The target was CyaY, an iron-sulfur cluster assembly protein from Azotobacter vinelandii. The site lay mostly across its beta strands and the adjoining loops, and the binder was an antibody Fv.

Target sequence: MSLTEARFHELIDDLQQNVEDVFEDSDLDVDLENSAGVLSVRFENGSQLILSRQEPLRQLWLAARSGGFHFDYDEAGGRWICDASGDSLGELLARVTLEQIGEELEFPEL

Starting Fv: VH: QVTLVESGGGVVQPGRSLRLSCAFSGFSLSTVVVGVGWIRQAPGKGLEWVAHIYWEDDKYYNPALKSRFTISRDNSKNTLYLQMNSLRAEDTAVYFCARIEYQNDFLFDYWGQGTTVTVSS VL: DIQMTQSPSFLSASVGDRVSITCKASQDIKRLVAWYQQKPGKAPKLLIYYASYLQSGVPDRFSGSGSGTDFTLTISSLQPEDFATYYCQQYYSTPWTFGQGTKLEIK

In silico complex, binder last:
């Protein structure tokens, strides 16, 4: 099922705000920047997470130390699902954060 | 403008070692979403991935080569290295240095022109 | 290790022809395939990533398709500069592996 352009951007805006909220509510010292629709999370050790939108495919792309991950929105479940692994965005964000900085964070259903 | 220039190739005897260098410009390995790597091509043959490295020293190797080859970098010099030990005739190839970048889904988007390694007695 | 098998190994065609090169993965790799062009004596050039994304600067006569195990590179109207060797590459898992190549020659 294809999302409209407006709906896609609304969903991405919402997920980026949720991710920012998780990091802002944590005790972690991170630098958050959202510019031109791209969210960058820079950790104290210098590593990053980058969440960008791929409008033609209606996908969210996550760039992490371990590689790139591509997500389709699952309307039925209300979550972003990695097309390669079937993991939710929240599961993958928790995993890559643990890998990059050794901290366990919980993310909402994303 | 992104450039990559390989050097250090040459003719060496089997069993010897050789270190390749790749000087790059137009980008830096100061972020986790940029990497550089080595791909080789034996004469008349296809492409073979050798190794690549990201900012945090996360290194990935072709398992067939891992025991003999070591990838490293010097961020202050914008230089990538490939240390090749116990060289064999089958290591004869053109060795390309190439950039990995997240906007191209971590694929090799810019390549150097290569440096030739010939292993013969 | 994931094996990538290209077909055909050699392809002879004329300027203006529509040509297709296929690549078959030994397992499901989703859309995690790239295509490269290499001219004699030159480094490879990235053409397509994520099965169908066209790299910047690549003419729109090139297109990619497929998912799972079967992938296709298509050139819709062959130009003289397109005669080269083409490689597919999987990046689903390490070791990253390339197909054996398809040499496209002028007829």
């Amino acid at each position: 099922m294809s999302l409209t352009e407006a709906r896609f951007h609304e969903l991405i805006d919402d997920l980026q705000q949720n991710v920012e909220d998780v990091f802002e509510d944590s005790d972690l010292d991170v630098d958050l920047e959202n510019s031109a629709g791209v969210l960058s999370v820079r950790f104290e050790n210098g590593s990053q997470l980058i969440l960008s939108r791929q409008e033609p495919l209606r996908q969210l792309w996550l760039a992490a130390r371990s590689g790139g991950f591509h997500f389709d929105y699952d309307e039925a479940g209300g979550r972003w699902i990695c097309d390669a692994s079937g993991d939710s965005l929240g599961e993958l964000l928790a995993r890559v954060t643990l890998e990059q900085i050794g901290e366990e964070l919980e993310f909402p259903e994303l | 403008q992104v450039t990559l220039v390989e050097s250090g190739g040459g003719v060496v005897q089997p069993g010897r070692s050789l270190r390749l260098s790749c000087a790059f410009s137009g980008f830096s390995l100061s972020t986790v979403v940029v990497g550089v790597g080595w791909i080789r091509q034996a004469p008349g043959k296809g492409l073979e991935w050798v190794a690549h490295i990201y900012w945090e020293d996360d290194k990935y190797y072709n398992p067939a080569l891992k025991s003999r080859f070591t990838i490293s970098r010097d961020n202050s010099k914008n230089t990538l290295y490939l240390q090749m030990n116990s060289l064999r005739a089958e290591d004869t190839a053109v060795y390309f240095c190439a950039r990995i970048e997240y906007q191209n889904d971590f694929l090799f988007d810019y390549w150097g022109q290569g440096t030739t390694v010939t292993v013969s007695s | 290790d994931i094996q990538m098998t290209q077909s055909p190994s050699f392809l002879s065609a004329s300027v203006g022809d529509r040509v297709s090169i296929t690549c078959k993965a030994s397992q499901d790799i989703k859309r995690l395939v790239a295509w490269y062009q290499q001219k004699p004596g030159k480094a490879p050039k990235l053409l397509i990533y994520y099965a169908s994304y066209l790299q910047s600067g690549v003419p729109d006569r090139f297109s990619g398709s497929g998912s799972g195990t079967d992938f296709t590179l298509t050139i819709s109207s062959l130009q003289p500069e397109d005669f080269a060797t083409y490689y597919c590459q999987q990046y689903y898992s390490t070791p990253w592996t390339f197909g054996q190549g398809t040499k496209l020659e002028i007829k």

Every structure and binding outcome here was predicted, and nothing was measured. Numbering runs sequentially along each chain, not by an antibody scheme. Binder residues are labelled heavy or light.

The first mutant, heavy Tyr102 to Phe, was predicted to bind worse than the starting design. In CDR-H3, the tyrosine had rested against target Ile50 and Ala63, whereas the Phe mutant could not be placed reliably. Only a hydroxyl had been removed, and the packing contacts did not explain why that mattered.

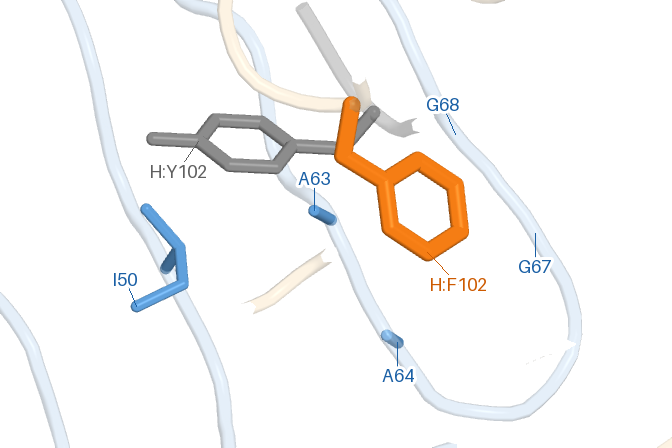
Heavy Tyr102 to Phe, with the old side chain gray, the new one orange and target residues, including Ile50 and Ala63, blue. In every panel, a dashed line is a polar contact in that particular model; the text follows the consensus of the predictions, so the two can differ.

Predicted binding was also weaker with heavy Tyr102 to Leu. The model gave no dependable pose, suggesting that a smaller, branched hydrophobe could not replace the ring over target Ile50 and Ala63.

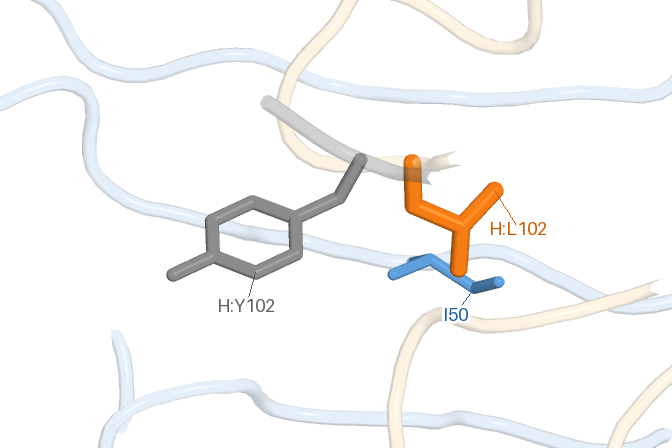
Heavy Tyr102 to Leu near target Ile50, with the old binder overlaid on the new pose.

Heavy Tyr102 to Trp was predicted to bind better and became the current lead. The indole kept both partners, target Ile50 and Ala63, although heavy Val33 lost contact with target Ile50 and heavy Glu56 with target Arg65. Taken with Phe and Leu, this suggested a preference for a large aromatic that also carries a polar group.

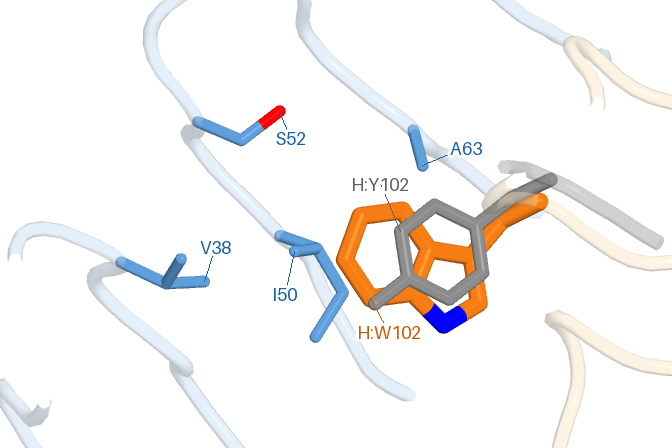
Heavy Tyr102 to Trp among target Val38, Ile50, Ser52 and Ala63.

On that background, heavy Val32 to Ser made predicted binding far stronger and was carried forward. The CDR-H1 valine had pressed against target Ser47 and Gln48. Serine only grazed Gln48, while neighbouring heavy Val33 regained target Ile50. A small polar residue may have suited this polar patch and let the loop settle.

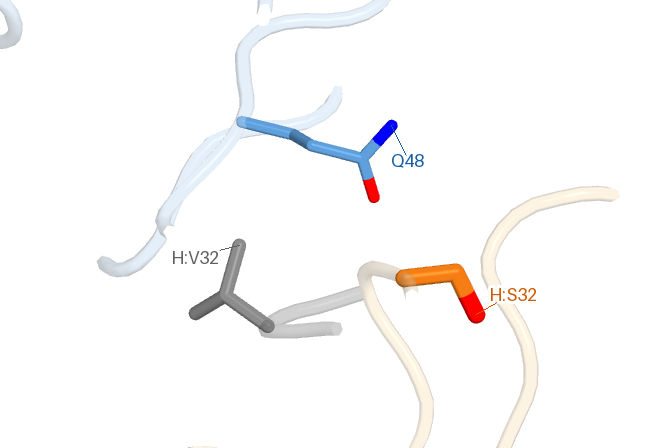
Heavy Val32 to Ser beside target Gln48, with the old binder overlaid on the new pose.

Light Leu32 to Asn was predicted to bind far worse than the current lead. This CDR-L1 leucine had only brushed target His70, yet the mutant had no trustworthy pose. So slight a contact did not account for the loss, though leucine's hydrophobic bulk may have supported nearby loops.

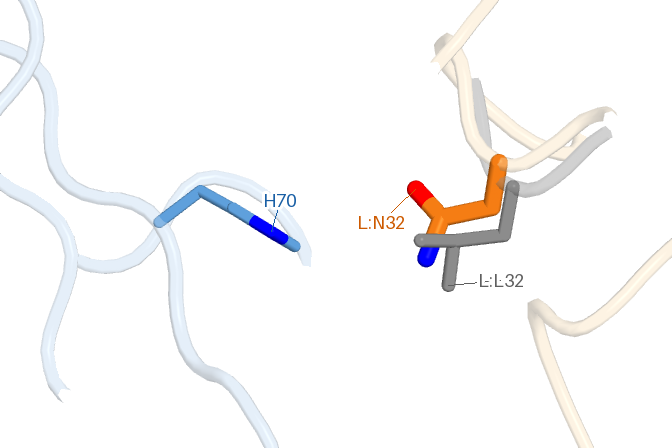
Light Leu32 to Asn next to target His70.

With heavy Phe106 to Ser, predicted binding was far weaker. The CDR-H3 ring had covered target Ala63, Gly67 and Gly68, and without it the binding mode was uncertain. Alanine and glycine leave the backbone accessible to a flat ring, and serine was probably too small and polar to cover that surface.

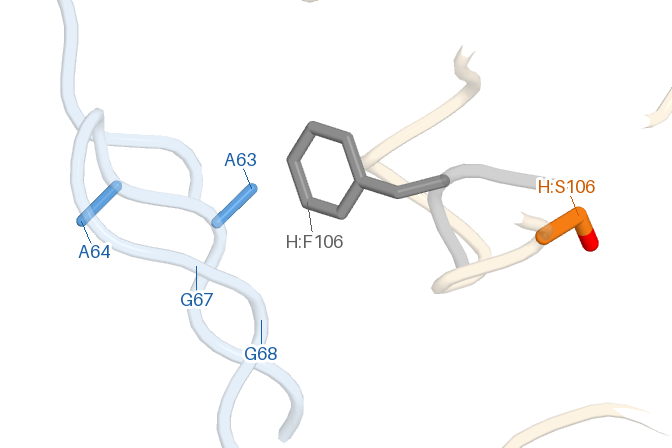
Heavy Phe106 to Ser with target Ala63, Ala64, Gly67 and Gly68.

Heavy Tyr54 to Val left predicted binding about the same and was not kept. Either residue at this CDR-H2 position made only glancing contact with target Arg65. Packing shifted elsewhere, with heavy Trp102 trading target Ile50 for Gly67, for example, but to no clear net effect.

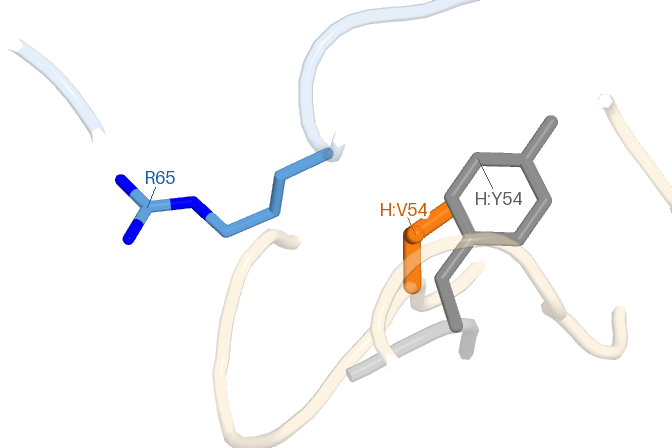
Heavy Tyr54 to Val near target Arg65.

The light Lys30 to Asp mutant was predicted to bind far worse. The CDR-L1 lysine had leaned on target Ala84, and the mutant could not be positioned with confidence. One plausible cause was the charge reversal, which would put a carboxylate near target Asp83.

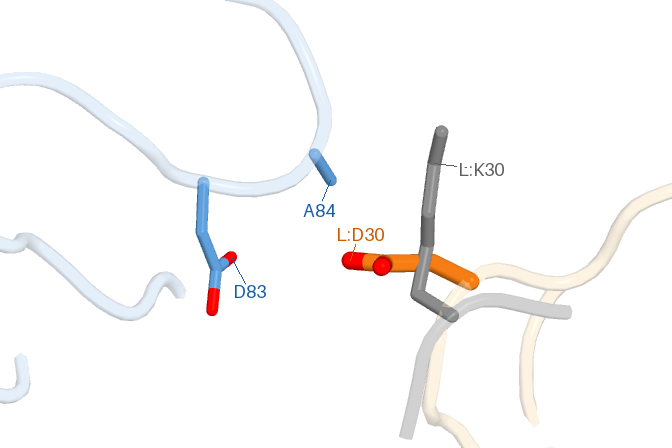
Light Lys30 to Asp alongside target Asp83 and Ala84.

Light Leu32 to Tyr gave slightly stronger predicted binding and joined the current lead. Where leucine had hardly reached target His70, tyrosine hydrogen-bonded to His70 and Asp83 and packed against both, as well as target Ala84. Unlike asparagine, it presumably kept the hydrophobic bulk while carrying a polar group far enough to find partners.

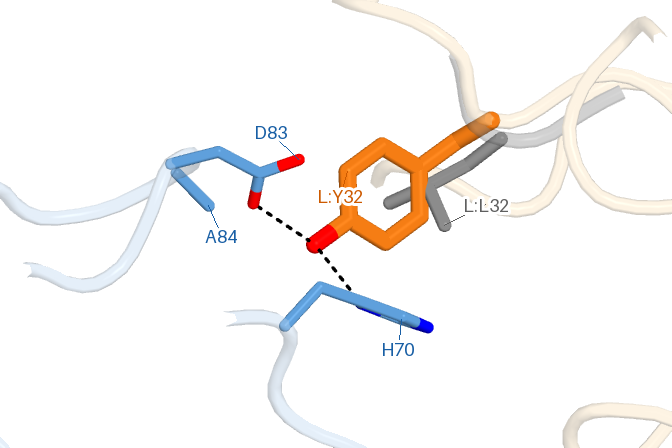
Light Leu32 to Tyr with target His70, Asp83 and Ala84.

Predicted binding was essentially unchanged by heavy Trp55 to Tyr, so tryptophan stayed. In CDR-H2, it had lain along target Asn45, Gly46 and Ser47. Tyrosine instead packed against target Arg65 and hydrogen-bonded to its side chain and backbone. The new contacts apparently just made up for the old ones.

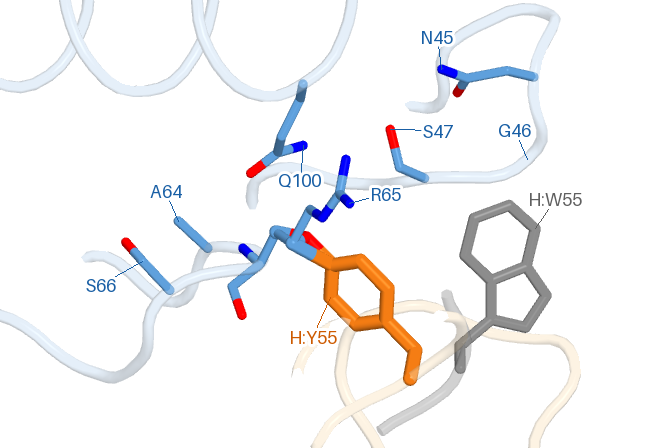
Heavy Trp55 to Tyr amid target residues including Asn45, Gly46, Ser47 and Arg65.

Heavy Asp58 to Phe was predicted to bind far worse. This CDR-H2 aspartate had formed a salt bridge with target Arg65. Phenylalanine touched target Arg65, Ser66 and Glu99, but that wider packing seemingly could not replace the charge pair. Heavy Val33 also lost target Ile50, and heavy Trp55 lost target Asn45 and Gly46.

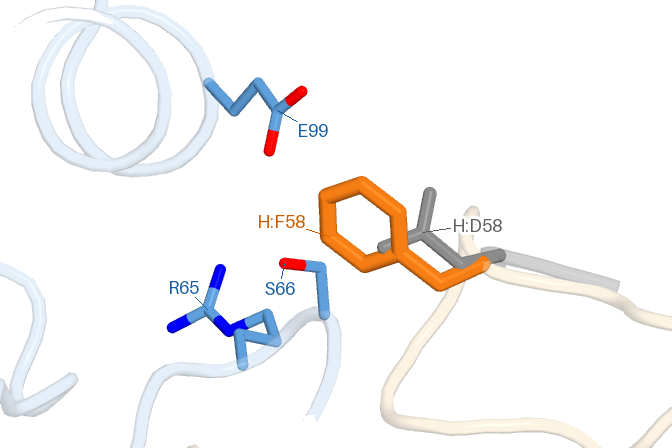
Heavy Asp58 to Phe with target Arg65, Ser66 and Glu99, the old binder overlaid on the new pose.

Heavy Thr31 to Tyr made little difference to predicted binding and was left out. The CDR-H1 threonine had skimmed target Arg42 and Gln48, and tyrosine packed against both. Extra contact with these flexible polar side chains seemed to be worth little.

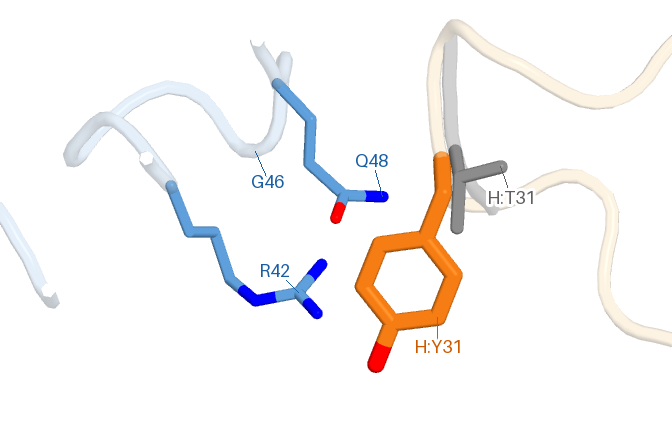
Heavy Thr31 to Tyr near target Arg42, Gly46 and Gln48.

Far weaker predicted binding followed heavy Phe106 to His. Phenylalanine had lain over target Ala63, Gly67 and Gly68, but histidine held no consistent contact and the pose moved. Together with the serine result, this suggested that the patch needed a hydrophobic side chain, and that a polar ring would not do.

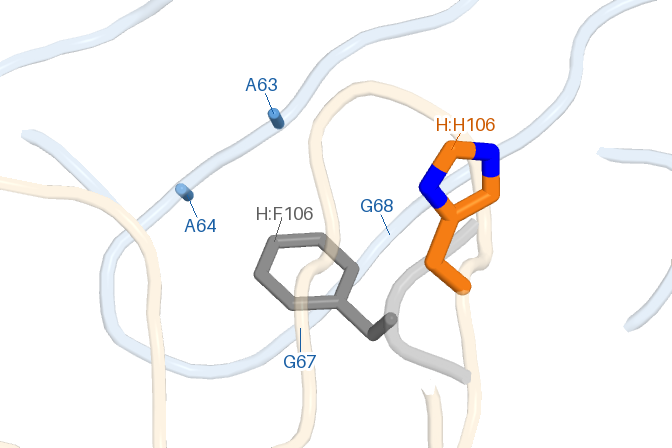
Heavy Phe106 to His with target Ala63, Ala64, Gly67 and Gly68.

Heavy Asp105 to Tyr was predicted to bind far worse too. The CDR-H3 aspartate had sat against target Trp61 and His70, hydrogen-bonding to the histidine, and the mutant yielded no reliable pose. Losing that bond, crowding the site, or both could have been responsible.

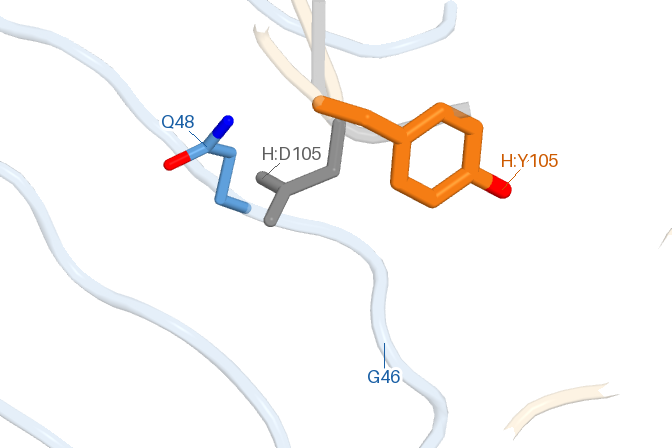
Heavy Asp105 to Tyr with target Gly46 and Gln48, the old binder overlaid on the new pose.

The best design overall combined heavy Tyr102 to Trp, heavy Val32 to Ser and light Leu32 to Tyr. It was predicted to bind far better than the start. In its confidently modelled interface, heavy Ser32 also hydrogen-bonded to the backbone of target Gln48.

Final Fv: VH: QVTLVESGGGVVQPGRSLRLSCAFSGFSLSTSVVGVGWIRQAPGKGLEWVAHIYWEDDKYYNPALKSRFTISRDNSKNTLYLQMNSLRAEDTAVYFCARIEWQNDFLFDYWGQGTTVTVSS VL: DIQMTQSPSFLSASVGDRVSITCKASQDIKRYVAWYQQKPGKAPKLLIYYASYLQSGVPDRFSGSGSGTDFTLTISSLQPEDFATYYCQQYYSTPWTFGQGTKLEIK

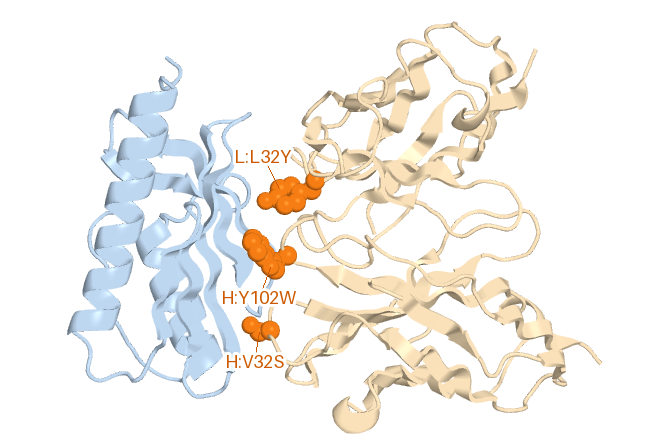
The whole final complex, with the target pale blue, the binder pale orange and side chains that differ from the start as orange spheres.

The predictions favored an interface centred on CDR-H3: tryptophan at heavy 102 over target Ile50 and Ala63, a hydrophobic ring at heavy 106 over target Ala63, Gly67 and Gly68, and aspartate at heavy 105 bonding to target His70. Around that core, they favored an acid at heavy 58 for target Arg65, a small polar residue at heavy 32 and, more modestly, tyrosine at light 32 reaching target His70 and Asp83. Light Tyr49, Tyr50 and Tyr53 packed around target Trp61 but were never varied.

The changes to avoid were smaller residues at heavy 102, polar ones at heavy 106, aromatics in place of either aspartate, an acid at light 30 and asparagine at light 32. The mutations tried at heavy 31, 54 and 55 were tolerated but brought no predicted gain, even where they added contacts.